The target is a bacterial protein containing a nucleotidyltransferase domain. The site spans a helix, the neighbouring strand and nearby loops, mixing hydrophobic patches with acidic side chains.

Target sequence: MDMERKNKILNELKREIIAILGPKFAKLILFGSHARGEEKEFSDIDLLLLVREELADEEREKIYNTVSNISLKNDVVISLIDYPAAIFNSFNTPFLQSIKEEGLEI

Starting minibinder, 89 residues: MSEKDKSLEKLMRKLLKKVKKILSAKITPDTLKKAIRSLKQFNQLFKKIEEESEDDNKELKKELKEALKEAKEFLDEEEKEIKKEAKKQ

Predicted complex (target, then binder):
Amino acid sequence: MDMERKNKILNELKREIIAILGPKFAKLILFGSHARGEEKEFSDIDLLLLVREELADEEREKIYNTVSNISLKNDVVISLIDYPAAIFNSFNTPFLQSIKEEGLEI
Amino acid sequence: MSEKDKSLEKLMRKLLKKVKKILSAKITPDTLKKAIRSLKQFNQLFKKIEEESEDDNKELKKELKEALKEAKEFLDEEEKEIKKEAKKQ
């Protein structure tokens, strides 16, 4: 998948996420092999969605449904996890540290 | 096979590979939530693929369905072990 196509997919997804979440949206970060430039033919797109408040179950389901629709539309596998921005900014685990070091803000 | 069916086959093969990666992953307390939520999203994508797919690729659909089920069982057991270990401390 070329960079221009990837950027169009990610920007479309970001716009839809912001429309759902409004002020709860903080940041969308690409991580994993795509962030490191190491993607292979079968790599998925790994995303961390930082949120200012915990998402309601209905909001999370809308986000996941949007991810699935865009995945189907564009023939890619997208994986997204929402995460509290406050915890991301205040704590380090091996998982979080890898994203802070190598992640790319969309 | 139509162009749509070829595209859906490729997507199913990508998804199958990702689901199988869960089965071989080392799941830690740090990565458990990500794995569970990824699997939920993979199940949702598979459901959408099934709704758009014709009767082609029955064996691949069966393989993917079984892999999703195995990944669910695997993560359920990993979650139990993580909770059990946390309770000891």

All structures and binding effects here were computed rather than measured.

At the start, the binder's first helix lay against target Phe42, Asp44 and Asp75 to Val77, while its second ran along the target helix bearing Tyr64 and the strand bearing Leu80. Each candidate was made from the best design so far, the reference, and compared with it. All replacements were in the binder.

The K34N, Q44M, E85L candidate looked like an improvement in predicted binding. Binder residue 44 traded a hydrogen bond to target Glu61 for packing against Tyr64 and Asn65, a plausible setting for flexible, nonpolar methionine. Residue 34 moved from target Phe31 and Phe95 to Ile81, and residue 85 made no lasting contact either way. Their shares could not be separated, and all three entered the reference.

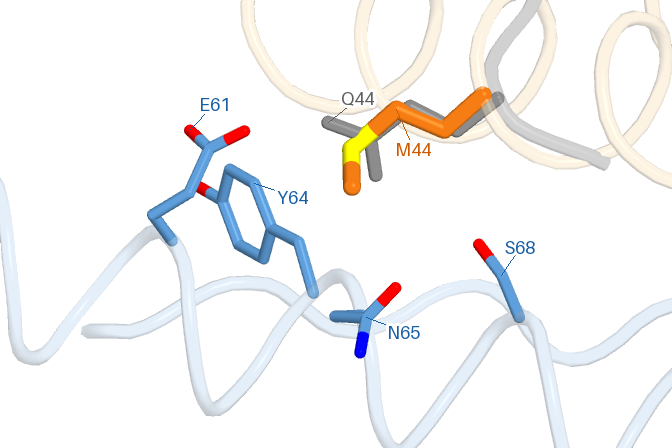
Q44M beside target Glu61, Tyr64 and Asn65, with the old side chain gray, the new one orange and target residues blue. Only one of the repeated predictions is pictured each time, with dashes for its possible hydrogen bonds; the discussion ignores those that don't recur across predictions.

The outcome of Q41N with F42Y was a large loss of predicted binding. The binder's shorter Asn41 kept the hydrogen bond to the target's Leu80 backbone but stopped packing against that residue. Its Tyr42 hydrogen-bonded to target Ser79, where phenylalanine had packed. Either the reduced reach or the added hydroxyl may have spoiled the fit along the strand.

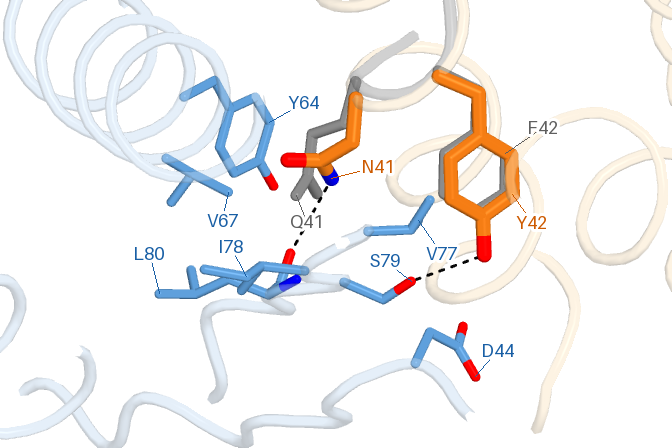
Q41N and F42Y with target Tyr64, Val77, Ser79 and Leu80.

For S38A with F42L, the computed call was no difference, and the reference stood. Binder Ala38 could not keep serine's hydrogen bond to target Ser79, and the smaller Leu42 only grazed target Val77. Apparently those contacts were dispensable.

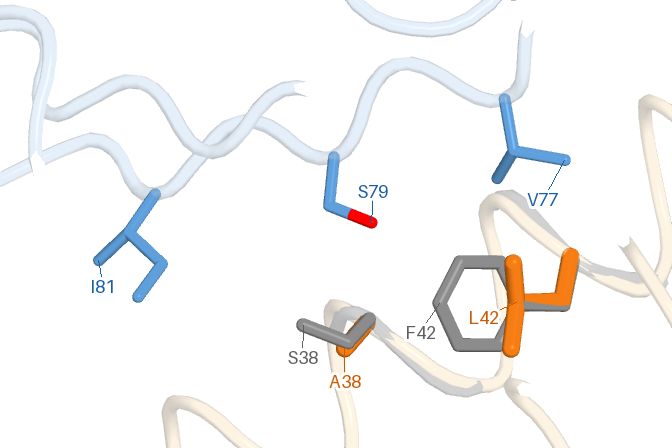
F42L and S38A with target Val77, Ser79 and Ile81.

Consider T31Y with E52D. The pair hurt predicted binding. Binder Thr31 had rested against target Phe95, whereas the bulkier tyrosine found no steady partner. Binder Asp52 still reached target Leu72, so I suspected position 31, although aspartate is also a poorer helix former than glutamate.

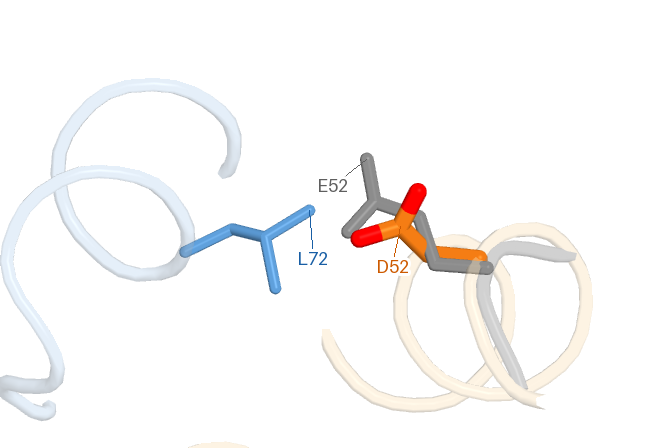
E52D beside target Leu72.

The binder bearing R37W and L45H was predicted to stick far worse than the reference. Its Arg37 had formed salt bridges with target Glu54 and Asp82, and its Leu45 had packed against target Ser71 and Leu72. The candidate could not be placed reliably, so blaming a bulky ring among charges, or a polar ring against leucine, remained guesswork.

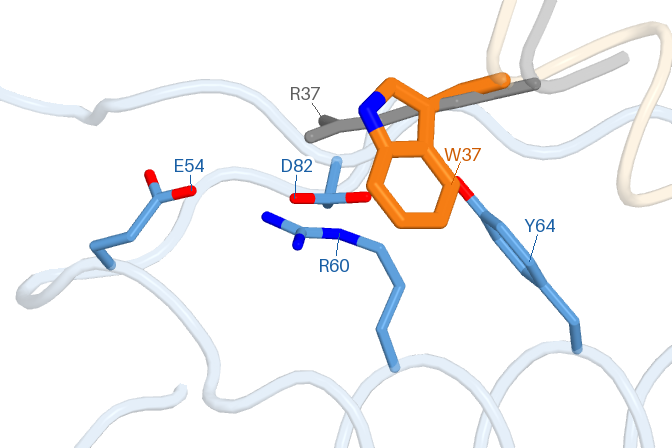
R37W with target Glu54, Arg60, Tyr64 and Asp82.

Honestly, N34R with S38T looked like a wash in the prediction. Binder Arg34 reached target Phe95 as well as Ile81, while residue 38 lost its hydrogen bond to target Ser79 and binder Asp30 let go of target Thr93. Gains and losses may have cancelled.

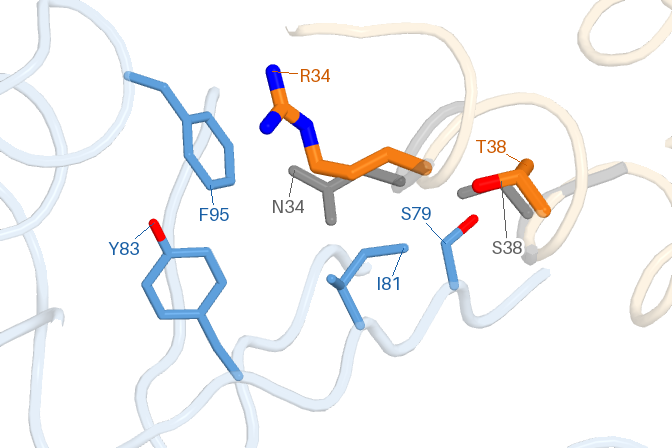
N34R and S38T with target Ser79, Ile81 and Phe95.

The result of K18Y, R37L and L45V was a large drop in predicted binding, with no trustworthy placement on the target. Binder Lys18 had paired with target Asp46, so this candidate removed two positive charges facing acidic patches, and it shortened the side chain against target Leu72. Any of these could have contributed.

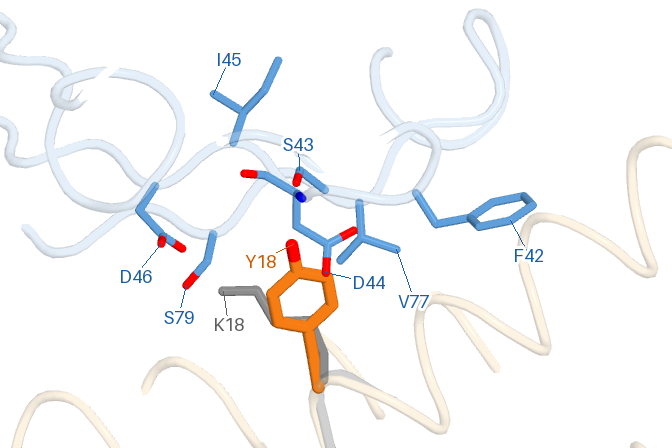
K18Y, laid onto the earlier design's pose, with target Asp44, Asp46 and Val77.

On K14R, R37Q and Q41Y, the computed verdict was worse. Binder Arg14 preserved the hydrogen bond to the target's Asp75 backbone, but neutral Gln37 gave up arginine's salt bridges. Binder Tyr41 packed against target Tyr64, Val67 and Leu80 without glutamine's backbone hydrogen bond, suggesting that extra packing did not repay the lost polar contacts.

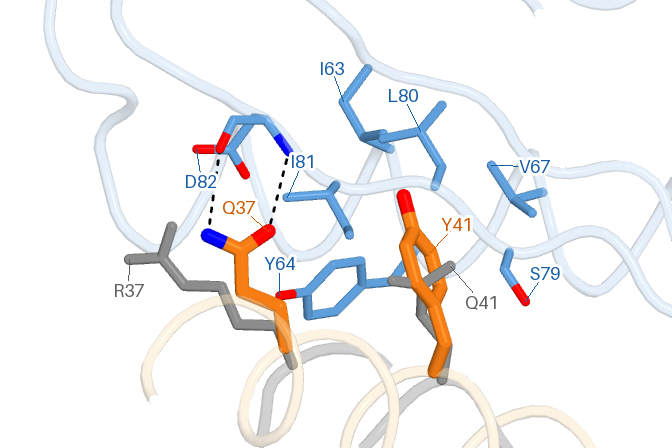
Q41Y and R37Q with target Tyr64, Val67, Leu80 and Asp82.

Take L8P, K40M and Q41T. Together they badly hurt predicted binding. Binder Met40 lost the salt bridge to target Glu61, and the short Thr41 touched target Val67 instead of Tyr64 and Leu80. Proline probably disturbed the first helix too, since neighbouring Ser7 lost its hydrogen bond to target Asp75.

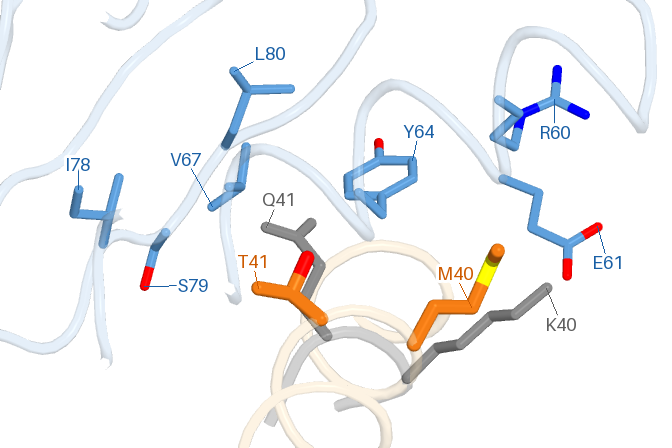
Q41T and K40M with target Glu61, Tyr64, Val67 and Leu80.

With K14S and K48Q, the binder was expected to hold less well than the reference. Its Ser14 lost the hydrogen bond to the target's Asp75 backbone, presumably for lack of reach. Its Gln48 kept a hydrogen bond to target Asn69 and exchanged the one to Asn65 for one to Ser68. Removing two positive charges near an acidic surface may also have mattered.

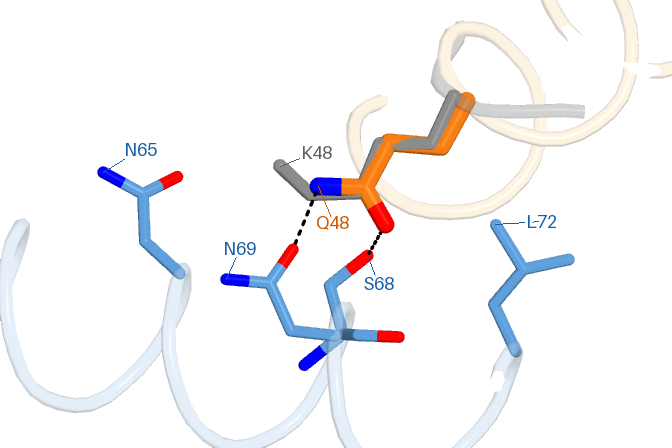
K48Q with target Asn65, Ser68 and Asn69.

The K40R, M44I candidate looked like a draw in the modelling. Binder Arg40 did lysine's job, pairing with target Glu61 and lying against Tyr64. Binder Ile44 left target Asn65 but stayed on Tyr64, so preserving charge and hydrophobicity seemed sufficient.

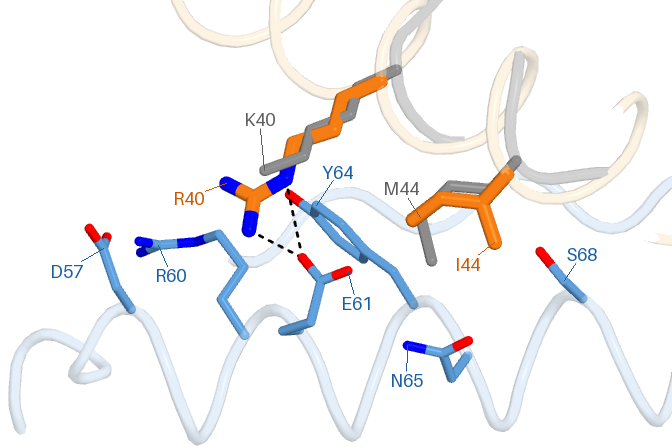
M44I and K40R with target Glu61, Tyr64 and Asn65.

The outcome of L15F, N34D and K48R was a loss of predicted binding. Despite its size, binder Phe15 only brushed target Val77, where leucine had packed. Binder Asp34 gained a hydrogen bond to target Tyr83, while residue 48 lost the one to target Asn65 and shifted toward Leu72. The contacts singled out no culprit.

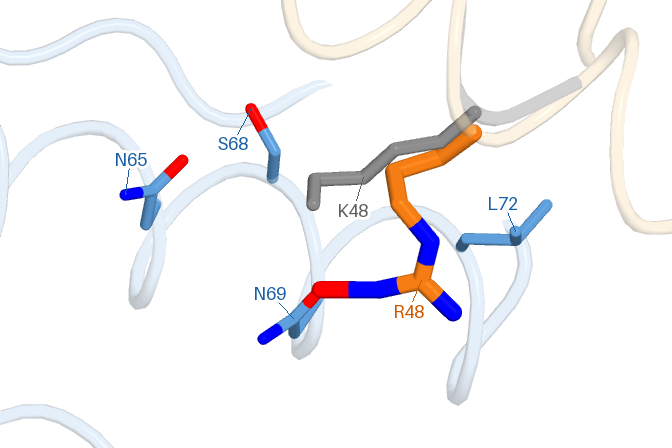
K48R with target Asn65, Asn69 and Leu72.

For S38Y with K48H, the prediction was no real change. Binder Tyr38 replaced a hydrogen bond with packing against target Ser79 and Ile81, and binder His48 hydrogen-bonded to target Asn65 and Ser68. Both rings seemed to fit, though packing elsewhere against target Val77 and Leu80 was lost.

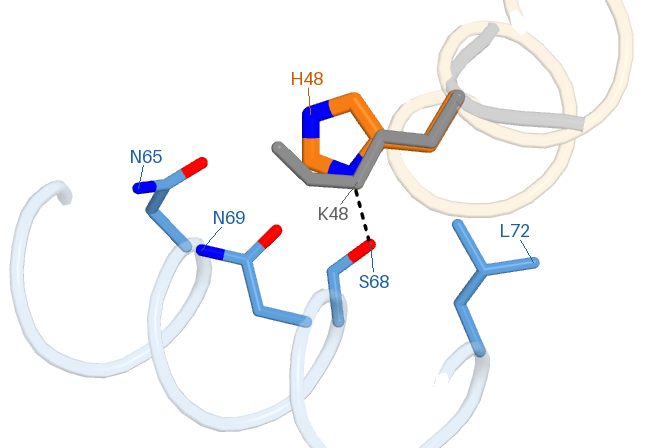
K48H with target Asn65, Ser68 and Asn69.

Let's talk about D30E with S38V. The pair helped predicted binding and became the new reference. Binder Glu30, one methylene longer, kept the hydrogen bond to target Thr93 and added packing against Phe95. Binder Val38 packed against target Ser79 instead of hydrogen-bonding to it. Added nonpolar contact at either position could explain the gain.

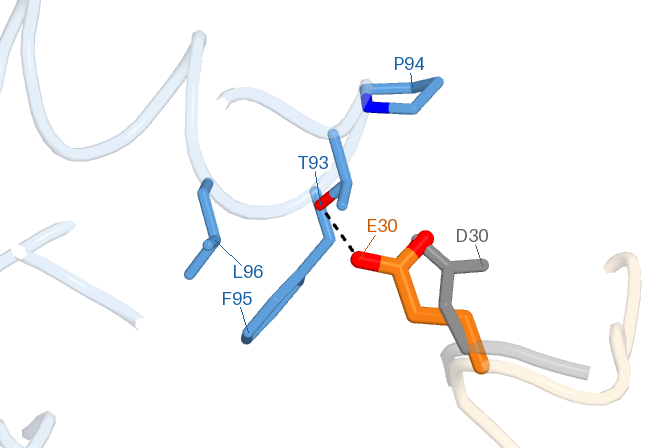
D30E with target Thr93 and Phe95.

The binder bearing S7L, K10R and K21E was predicted to stick about as well as this reference. Residue 7 lost its hydrogen bond to target Asp75, but binder Arg10 picked up a salt bridge there and packed against target Phe42, perhaps compensating. Residue 21 stayed out of the interface.

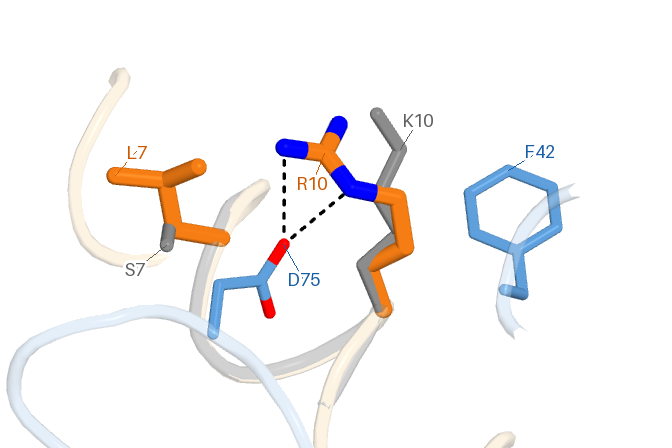
K10R and S7L with target Phe42 and Asp75.

Honestly, the L15I, E30D, N34Q candidate looked like a step backward in predicted binding. Shortened to aspartate again, binder residue 30 scarcely reached target Thr93 and Phe95, and the beta-branched Ile15 only skimmed target Val77. Binder Gln34 stayed on target Ile81, making the other two replacements the likelier causes.

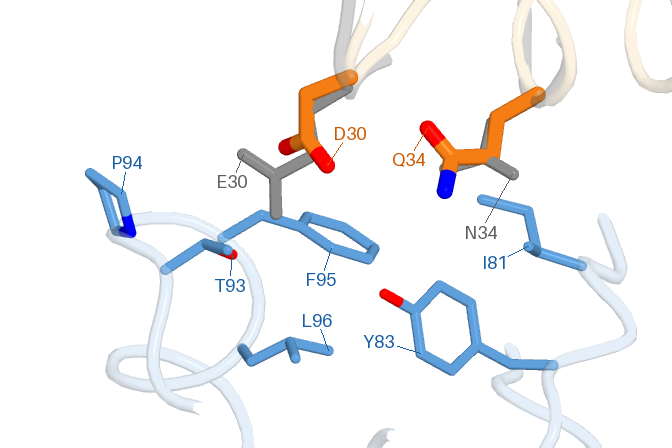
E30D and N34Q with target Ile81, Thr93 and Phe95.

The result of K14R, R37G and E54K was no real change in predicted binding. Binder Arg14 kept lysine's contacts, and binder residue 54 had no steady ones before or after. Gly37 surrendered both salt bridges, but also removed a positive charge beside target Arg60. Binder Lys33 moved into that neighbourhood and paired with target Glu54, possibly covering the loss.

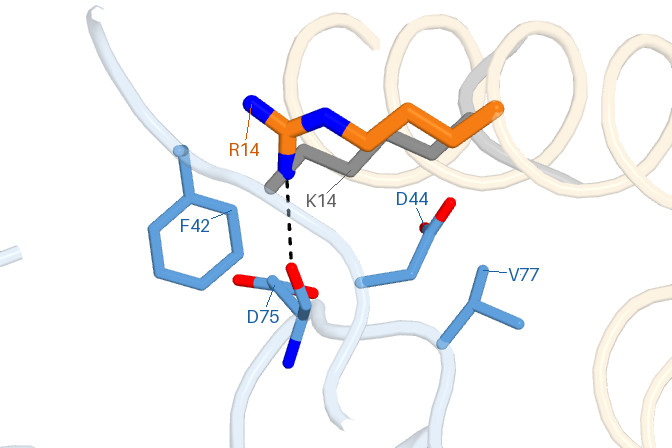
K14R with target Phe42 and Asp75.

For N34G with Q41M, the computed call was worse. Binder Met41 packed broadly against target Tyr64, Val67, Ser79 and Leu80, but lacked the amide that had hydrogen-bonded to the Leu80 backbone. Binder Gly34 nearly lost touch with target Ile81 and may have loosened its own helix, so either replacement could have been responsible.

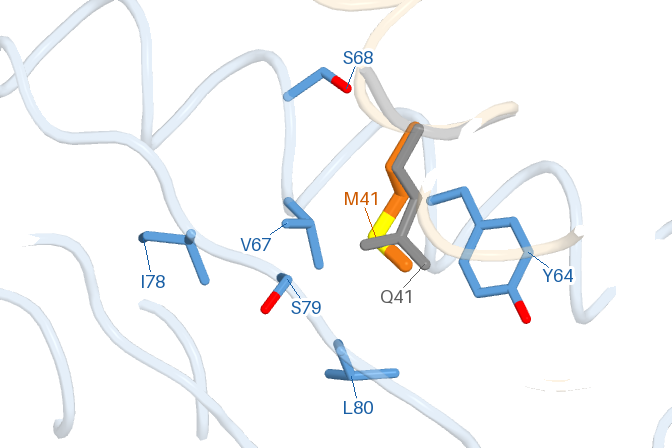
Q41M with target Tyr64, Val67, Ser79 and Leu80.

The best design overall was the D30E, S38V candidate, which also carried K34N, Q44M and E85L. It was predicted to bind far better than the start, with a confidently modelled interface.

Final sequence: MSEKDKSLEKLMRKLLKKVKKILSAKITPETLKNAIRVLKQFNMLFKKIEEESEDDNKELKKELKEALKEAKEFLDEEEKEIKKLAKKQ

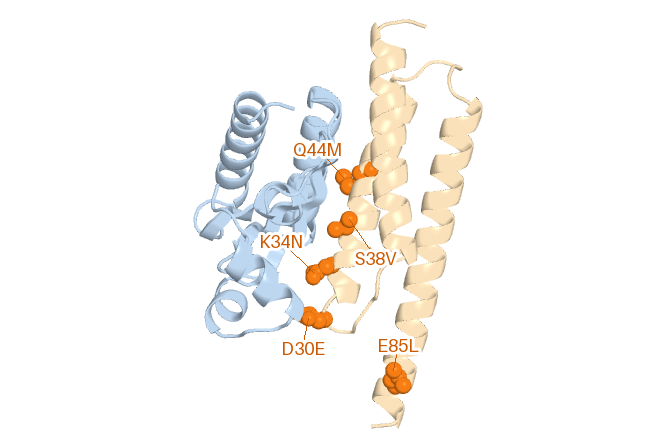
The final complex, with the target pale blue, the binder pale orange and side chains that differ from the start as orange spheres.

Because replacements always came in groups, the lessons for single positions are inferences. The predictions favored keeping binder Gln41, which packed against target Tyr64 while hydrogen-bonding to the Leu80 backbone; every candidate that replaced it fared worse. They also favored leucine at binder positions 15 and 45, against target Val77 and Leu72 respectively, a hydrophobic residue 44 on target Tyr64, and the binder's Glu30 and Val38 together, against target Phe95 and Ser79. Around these, long positive side chains at binder positions 14, 18 and 40 seemed to suit the acidic surface. The salt bridges of binder Arg37 and a hydrogen bond from position 38 appeared optional.

The combinations to avoid, on these predictions, included those that put proline in the first helix, replaced binder Leu15 or Gln41, or changed binder Arg37 and Leu45 together.